# Tuning a minibinder against chitooligosaccharide deacetylase

The target is a chitooligosaccharide deacetylase from Alphaproteobacteria, possibly just one domain of it.

Target sequence: MNFHQFLKCRTMRAIEFRRYVKILISLSYYAGRTILRFILGRSSAQRLTVLYYHGISAEDRPAFERQIDALHRRAQVVPASHRGPLPEGKKCVAITFDDAFVSVAQNALPKLAEYAFHSTIFVPVGWLGRAPGWVMNEIEGAIGTGGSSEAQEVVMSREQLQALSASLVSLGSHTISHPLMPSLGPKQLREELEDSKVRLMQLNRGPILDFSFPYGEYDVGMLADCRAAGYETVYSISSQEIDTTAPDMLRGRTKVDPSDGPLEFFLKFNGAYQWTRLTTPLKRFLGSMKGGGARDQVTSR

Starting binder, the first parent: SELRRILREAGFSSYVGYYGGYKILLYRRSEGDFVLKVYFEDDLYYYRRFRNRDDLIDAFEDFLRDLKRR

Co-folded model of the target and the binder:
């Protein structure tokens, strides 16, 4: 049993407990928001929730399809980059995938096409047709973690990306090499943003205006670099409902997984997990007090 | 150990790993500015900055050792 499997077995109860606590908090948030909207008697302006997945295995396909069926019944799917007023009525949701794994083309896109649902795929253009090299390195070899599920994935080839529906699938950049962006110097950062866009445009599927940060990690100053590279919308992993009429470049996304149960998924696409944005600054502050080091109070955002 | 040797000799600028619900990031932001950042189930669990690579490596090894004891 490698270190990852050992640690996963030990933490399983803690993982499940946290999941249930988040569901309870999110349900309370949803109920409270619903009651408040009823009391105030307002038809709130529509807000967008952007969902993000990674790979969808064949084993997970039935669960994924049930999640998409739920969106068909209870939501309206729009492009993640939509700007201006949203359609009235049901909750507006956008679907995105990071890493452009072949498993998405095999096990997710056919179901989305059944309902004519748009999606955006963020592509690490340096890895086309290859296993994701960013999940295996000397450090992971030394720790004994070579059983990652992403290590079994393959990034779509140029030909596979070109074959995707042009009307239902938009492409965005996920850099060239899938690096941790905060570790890059200015020249390398510019190359990852600019050259990835150029290489993706060579697929002849339209302009590349969307970007997603690998690991969801960035510094706020990088938004100017993204704008200078010609991106119009950039995506993080901070759960957030989006005002599509606002000029903001940055859009938060809500993590989803085929293992999310029906209530959990419902709460996620309804924006009920955005309270998680409030807990990160508090935990960072409390952690710095426990650590005893003043240096831990440096909070890069 | 082999891990310590790899961390010191490879000259890595960044590392991201996933271990049993933990997401662990090791990276250099700039000269003299090294980061150990840990999430547990998407919640920030631990965050420290260090002035040099050796202190980062020591902290990471201590973190892994503590996880094994639990």
């Amino acid at each position: 049993m490698n270190f990852h499997q050992f640690l996963k077995c030990r933490t399983m109860r803690a993982i499940e407990f946290r999941r249930y606590v988040k569901i309870l908090i999110s349900l309370s948030y949803y109920a409270g928001r619903t009651i408040l909207r009823f009391i105030l008697g307002r038809s709130s302006a529509q807000r967008l929730t952007v969902l993000y997945y990674h790979g969808i295995s064949a084993e997970d396909r039935p669960a994924f399809e049930r999640q998409i069926d739920a969106l068909h019944r209870r939501a309206q799917v729009v492009p993640a980059s939509h700007r201006g007023p949203l359609p009235e009525g049901k909750k507006c949701v956008a679907i995105t995938f990071d890493d452009a794994f072949v498993s998405v083309a095999q096990n997710a896109l056919p179901k989305l096409a059944e309902y004519a649902f748009h999606s955006t795929i963020f592509v690490p253009v340096g890895w086309l047709g290859r296993a994701p090299g960013w999940v295996m390195n000397e450090i992971e070899g030394a720790i004994g973690t070579g059983g990652s599920s992403e290590a079994q994935e393959v990034v779509m080839s140029r030909e596979q990306l070109q074959a995707l529906s042009a009307s239902l699938v938009s492409l965005g950049s996920h850099t060239i090499s899938h690096p941790l962006m905060p570790s890059l110097g200015p020249k390398q950062l510019r190359e990852e943003l600019e050259d990835s866009k150029v290489r993706l445009m060579q697929l002849n599927r339209g302009p590349i205006l969307d970007f997603s940060f690998p690991y969801g990690e960035y510094d706020v100053g990088m938004l100017a670099d993204c704008r200078a590279a010609g991106y119009e919308t950039v995506y993080s992993i901070s759960s957030q409902e989006i005002d599509t009429t606002a000029p903001d470049m940055l859009r938060g996304r809500t993590k989803v997984d085929p293992s999310d149960g029906p209530l959990e998924f419902f709460l996620k696409f309804n924006g009920a997990y955005q309270w998680t944005r409030l807990t990160t600054p508090l935990k960072r502050f409390l952690g710095s007090m426990k650590g005893g080091g003043a240096r831990d109070q440096v909070t890069s955002r | 150990s082999e891990l310590r040797r790899i961390l010191r000799e490879a000259g890595f600028s960044s590392y991201v790993g996933y271990y049993g619900g933990y997401k662990i990031l090791l990276y250099r932001r700039s000269e003299g500015d090294f980061v150990l950042k840990v999430y547990f189930e998407d919640d920030l669990y631990y965050y420290r900055r260090f002035r040099n690579r050796d202190d980062l490596i020591d902290a990471f090894e201590d973190f892994l050792r503590d996880l094994k004891r639990r």

No experiment backs the structures or binding outcomes here; all are computed predictions.

## The first helix and the sheet

The first mutant combines L3Q, L25G and R49F. Binder L3 rests on target A142 and I143, L25 lies against target L180 and E217, and R49 has no regular partner. The mutant is expected to be a much weaker binder, and it cannot be placed reliably on the target. Losing two greasy side chains is a plausible cause, and glycine also tends to destabilize a strand.

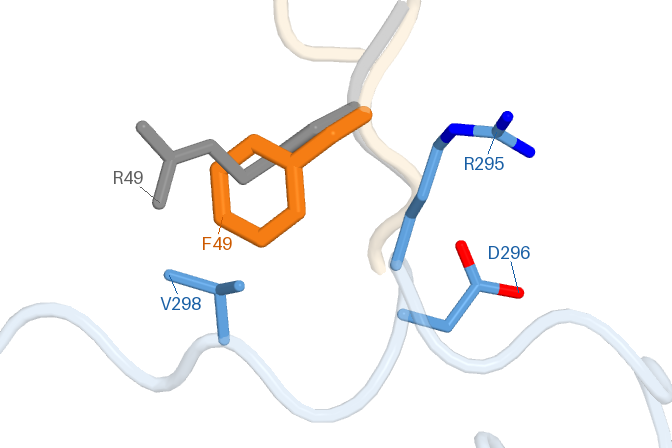
R49F, laid onto the parent's pose near target R295, D296 and V298, with the old side chain gray, the new one orange and target residues blue. Dashes in these pictures mark polar contacts in a single prediction; the text follows the consensus of the predictions, so the two can differ.

Next come Y22N, F40V and R51T. Y22 touches target L7, F40 spreads across target T11, A14, I15 and R18, and R51 makes no lasting contact. We expect a weaker binder. The pose moves, N22 hydrogen-bonds to target T11, and V40 reaches only R18. Small side chains probably cannot cover this helical surface as the rings do.

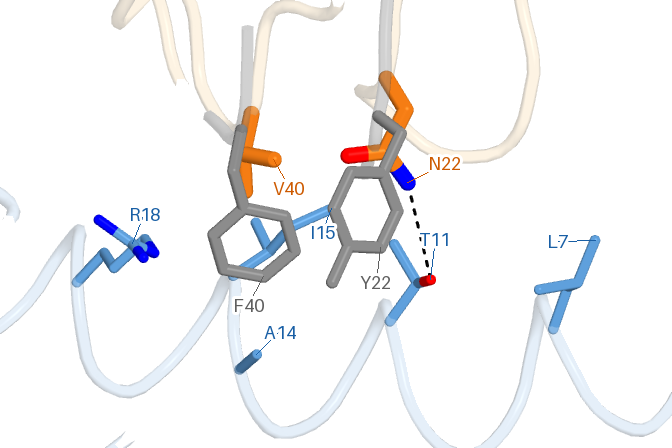
F40V and Y22N beside target L7, T11, A14, I15 and R18.

I6A and Y22S alter the isoleucine sitting on target E138 and I139 and the tyrosine on target L7. This pair is also expected to be a weaker binder. In a shifted pose, A6 only grazes the target and S22 finds no stable partner, suggesting that too much nonpolar surface is gone.

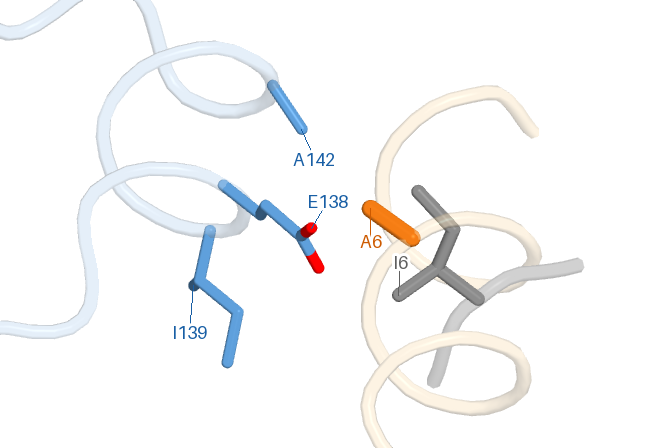
I6A with target E138, I139 and A142.

Now take L3M, S13N and R69K. L3 contacts target A142 and I143, while S13 and R69 merely brush target S183 and R10, respectively. Predicted binding is about unchanged, and the parent stays. M3 still leans on I143 and the other two remain peripheral, as one might expect of conservative swaps.

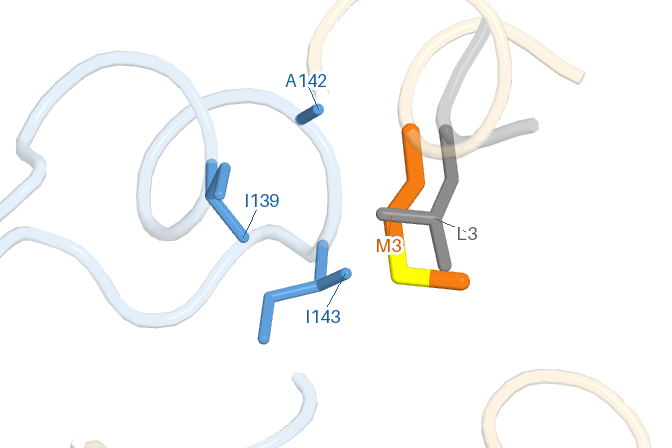
L3M next to target I139, A142 and I143.

## The strands facing target L180 and E217

Another mutant carries S14E, R28Q and R49E. S14 touches target L180, R28 skims target P182 and S183, and R49 is unpaired. A weaker binder is expected. E14 gains hydrogen bonds to target S183 and the L180 backbone, but binder R29 loses its salt bridge to target D219. All three edits make the binder more negative, which may be unwelcome near target E217 and D219.

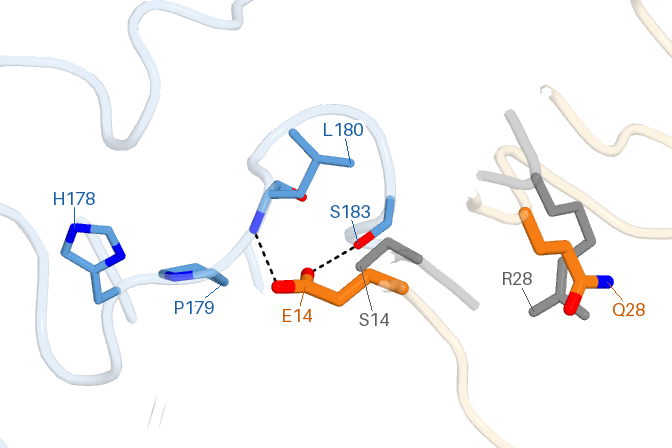
S14E and R28Q near target H178, P179, L180 and S183.

K37F and R48Y put rings in place of a lysine that salt-bridges target E217 and an arginine that lies against target D296. The result is expected to be a far weaker binder, with no dependable pose. Both edits remove a positive charge beside a target acid, a likely cost.

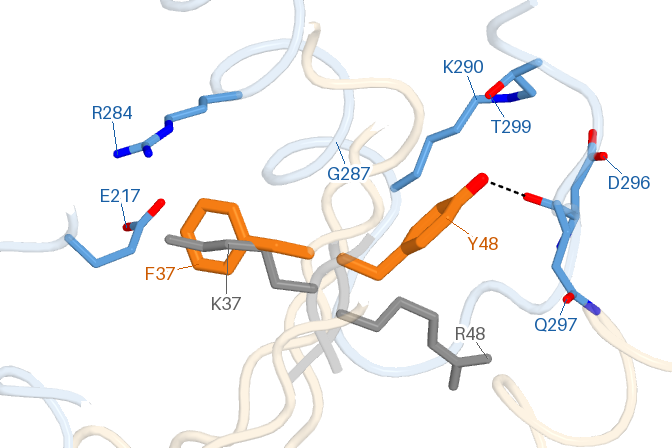
R48Y and K37F with target residues including E217, R284 and D296.

Y15N, Y27E and F40I change three aromatics. Y15 covers target N137, I139 and E140; Y27 covers target L180, P182 and S183; and F40 covers the target helix from T11 to R18. The prediction is a much weaker binder whose position is unresolved. Three broad contacts are altered at once, so no single edit can be blamed.

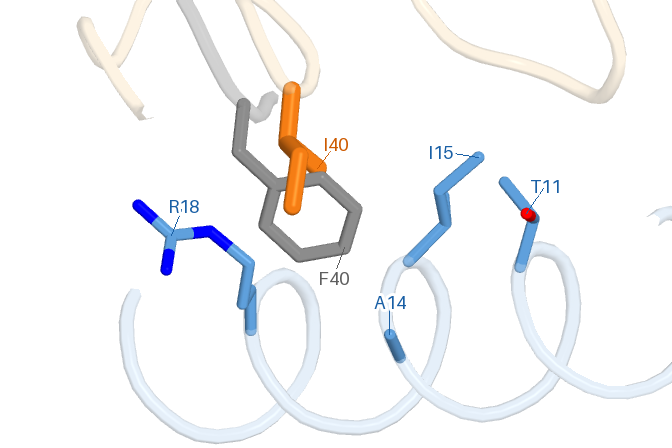
F40I beside target T11, A14, I15 and R18.

S14E returns, now with K37E, changing the serine on target L180 and the lysine paired with target E217. This mutant is expected to be a much weaker binder and settles into no trustworthy pose. Turning a salt bridge into two facing acids is the likely problem, consistent with the earlier result for the K37F mutant.

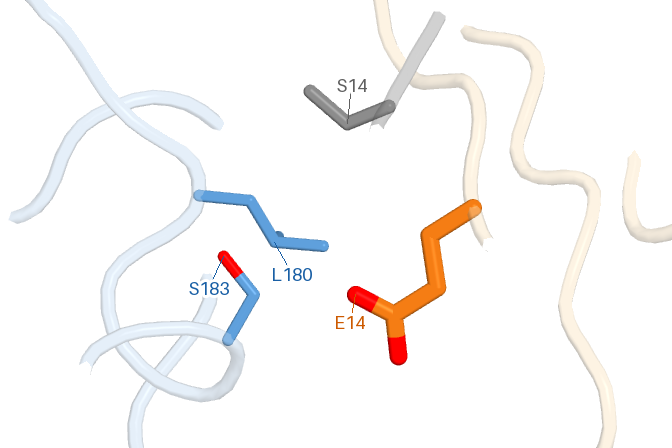
S14E near target L180 and S183.

## Around the interface's rim

S14T comes with D43W. S14 sits on target L180, and D43 forms salt bridges with target R18 and K22. Here we expect a far weaker binder. T14 keeps L180 and adds a hydrogen bond to target S183, while W43 lies against target K283, R284 and L286 in a displaced pose. The new packing apparently cannot replace the charge pairs.

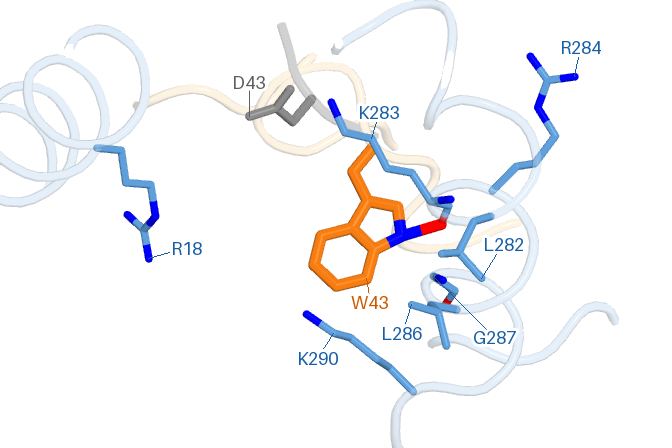
D43W among target residues including R18, K283, R284 and L286.

I6V and L67W edit both binder helices, where I6 meets target E138 and I139 and L67 meets target L7. Together they are expected to make a weaker binder. V6 keeps its partners and adds target A142, but W67 leaves L7 and only brushes target T145 as the pose moves. Tryptophan may be too bulky here, though the valine could contribute too.

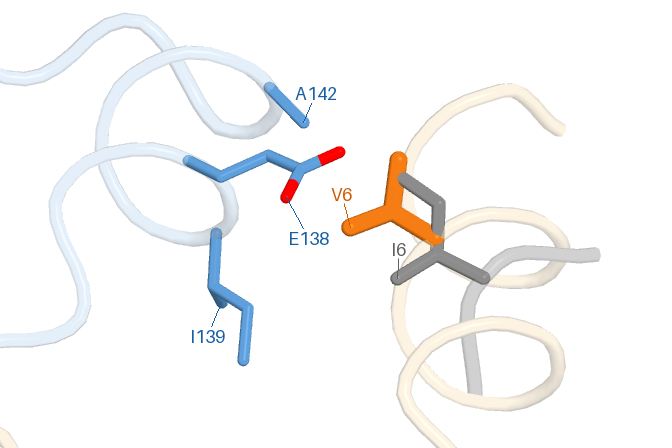
I6V against target E138, I139 and A142.

Y27R and L44V replace the tyrosine on target L180, P182 and S183 and the leucine on target R284. A much weaker binder is expected, and no reliable pose emerges. Mutants with either charge at position 27 have now fared badly, hinting that this largely nonpolar patch prefers a ring.

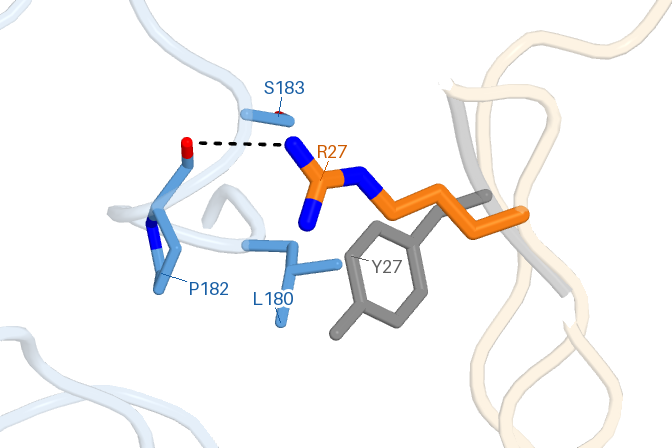
Y27R beside target L180, P182 and S183.

The next mutant has R28K, Y39R and R70Y. R28 skims target P182 and S183, Y39 hydrogen-bonds to target E217, and R70 makes a backbone hydrogen bond with target R10. It is expected to be a weaker binder. R39 salt-bridges E217 and touches target I237, but Y70 loses the backbone bond, and the shifted binder lifts its I6 and L7 off target I139. The new charge pair may not be worth that packing.

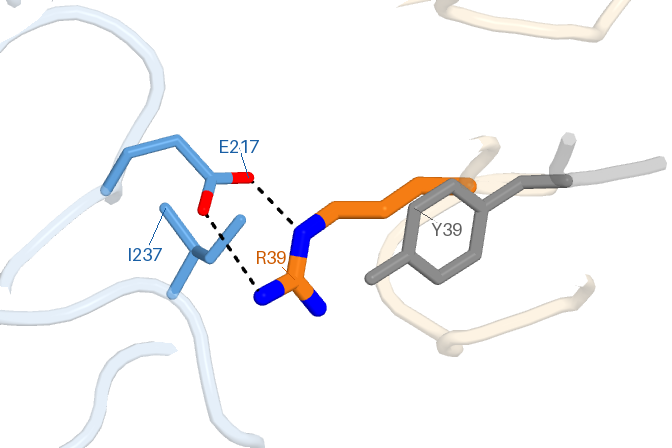
Y39R with target E217 and I237.

## The 41–42 loop and the first strand

Consider E41L, D42E and R70I. E41 touches target I15 and bonds through the backbone to target K22, D42 salt-bridges target K255, and R70 has its backbone bond to target R10. This is expected to be an equally good binder, so the parent is retained. Those contacts all survive, and L41 adds target R18, though binder Y19 loses target F3. Gains and losses seem to cancel.

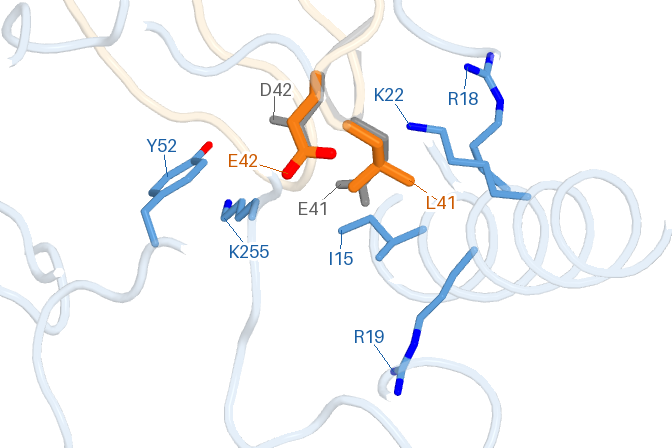
E41L and D42E with target residues including I15, R18, K22 and K255.

I6L, Y15K and E41N follow. I6 contacts target E138 and I139, Y15 contacts target N137, I139 and E140, and E41 contacts target I15 and K22. The expectation is a weaker binder. K15 salt-bridges E138 and N41 adds a hydrogen bond to the I15 backbone, but L6 has no consistent contact and binder L7 loses I139. Thinner coverage of I139 probably outweighs the polar gains.

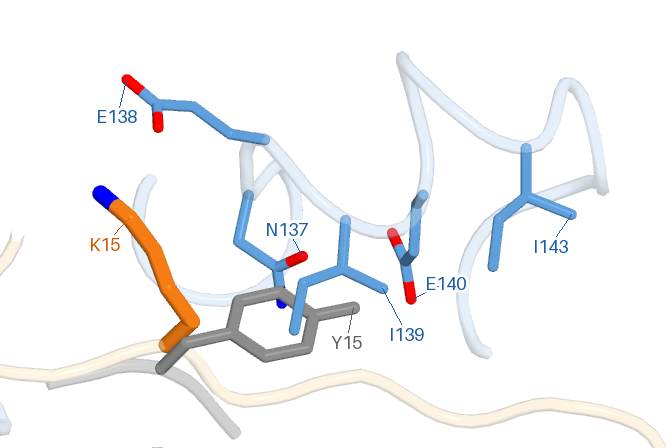
Y15K near target N137, E138, I139, E140 and I143.

Y19W arrives with E41D and R70Q. Y19 nestles among target F3, I143 and T145, E41 touches target I15 and K22, and R70 bonds to target R10. This mutant is expected to be a stronger binder, and all three edits pass into the new parent. W19 keeps the old partners and adds target L7, D41 salt-bridges target R18 and K22, and Q70 touches target G292. Both the larger ring and the better-placed acid may help, but their effects cannot be separated.

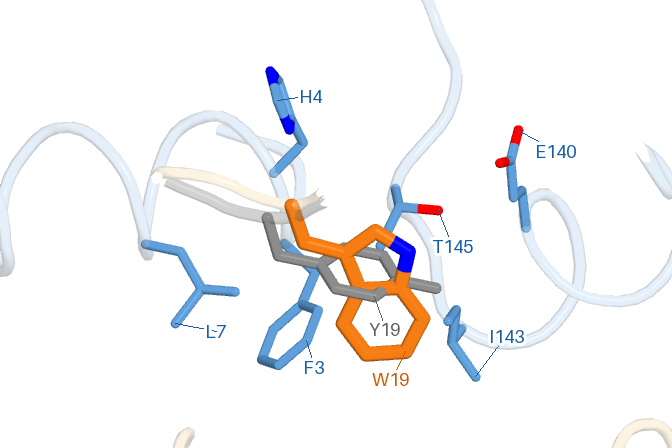
Y19W among target F3, H4, L7, E140, I143 and T145.

## The helices and neighboring strands

On this parent, Y47E and K68M change a tyrosine that grazes target Q297 and a lysine resting on target F3. We expect a weaker binder. E47 gains a salt bridge to target R284 and M68 keeps F3, while binder K23 loses its bridge to target E217 and binder Y18 leaves target Y215. The contacts at the edited sites do not explain the decline.

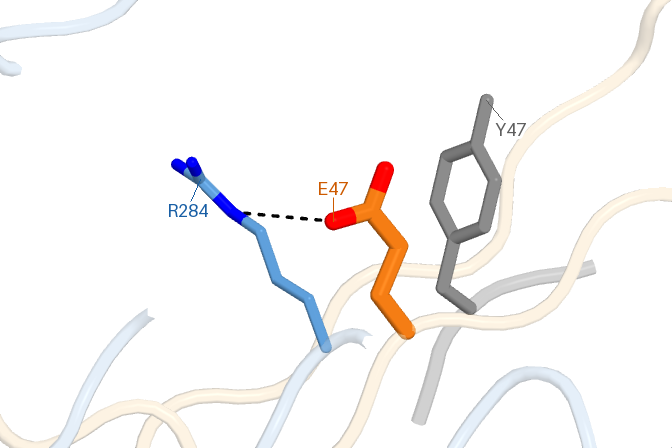
Y47E beside target R284.

L3V and G17V go onto the same parent, where L3 touches target I143 and G17 only just reaches target E140. The pair is expected to be a stronger binder, and both edits are kept. V3 makes only glancing contact, but V17 sits on target I139 and E140, and binder V16 gains a backbone hydrogen bond to target N137. Valine suits strands and fills space that glycine leaves empty, so G17V is the likelier contributor, though it is not tested alone.

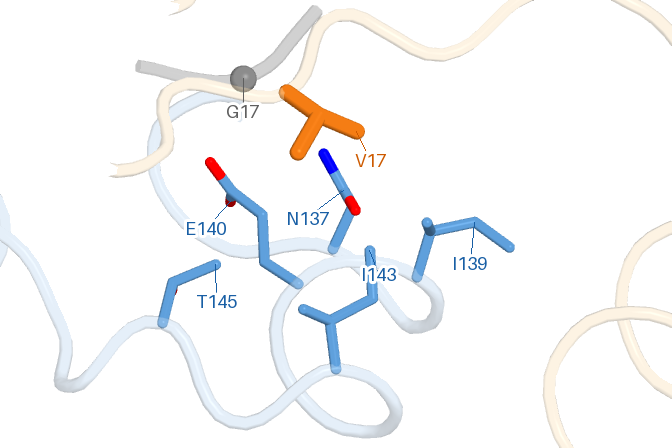
G17V near target N137, I139, E140, I143 and T145.

## The interface as a whole

The best design carries L3V, G17V, Y19W, E41D and R70Q. It is expected to be a stronger binder than the start, and its interface is modelled with confidence.

Final sequence: SEVRRILREAGFSSYVVYWGGYKILLYRRSEGDFVLKVYFDDDLYYYRRFRNRDDLIDAFEDFLRDLKRQ

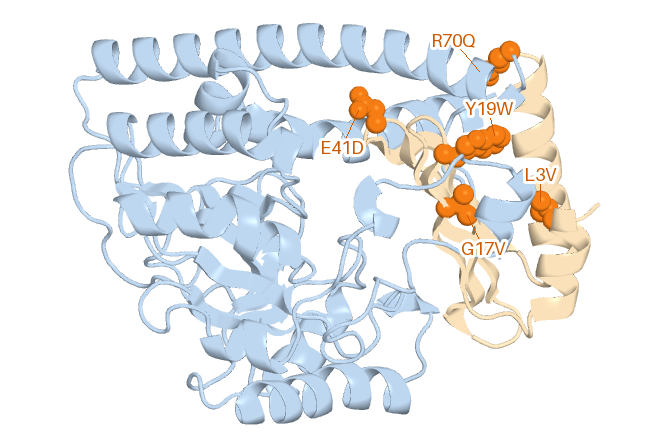
The final complex, with the target pale blue, the binder pale orange and side chains that differ from the start as orange spheres.

Edits came in groups, so lessons about single positions are inferences. The predictions favor close nonpolar coverage of target I139 by binder I6, L7, Y15 and V17, with a large ring at position 19 reaching target F3, L7 and I143. They also favor keeping binder L25 and Y27 over target L180, F40 against the target's T11–R18 helix, and the ring at position 22.

For charges, the predictions favor binder lysines 23 and 37 facing target E217, binder R29 facing target D219, and acids at binder positions 41–43 facing target R18, K22 and K255. Positions 3, 13, 69 and 70 look more forgiving.

They disfavor shrinking the interface aromatics, putting a charge at position 27, and removing the charge at 37 or 43. Nor is one extra salt bridge or hydrogen bond enough: several mutants gain one, lose established contacts elsewhere, and are expected to be weaker binders.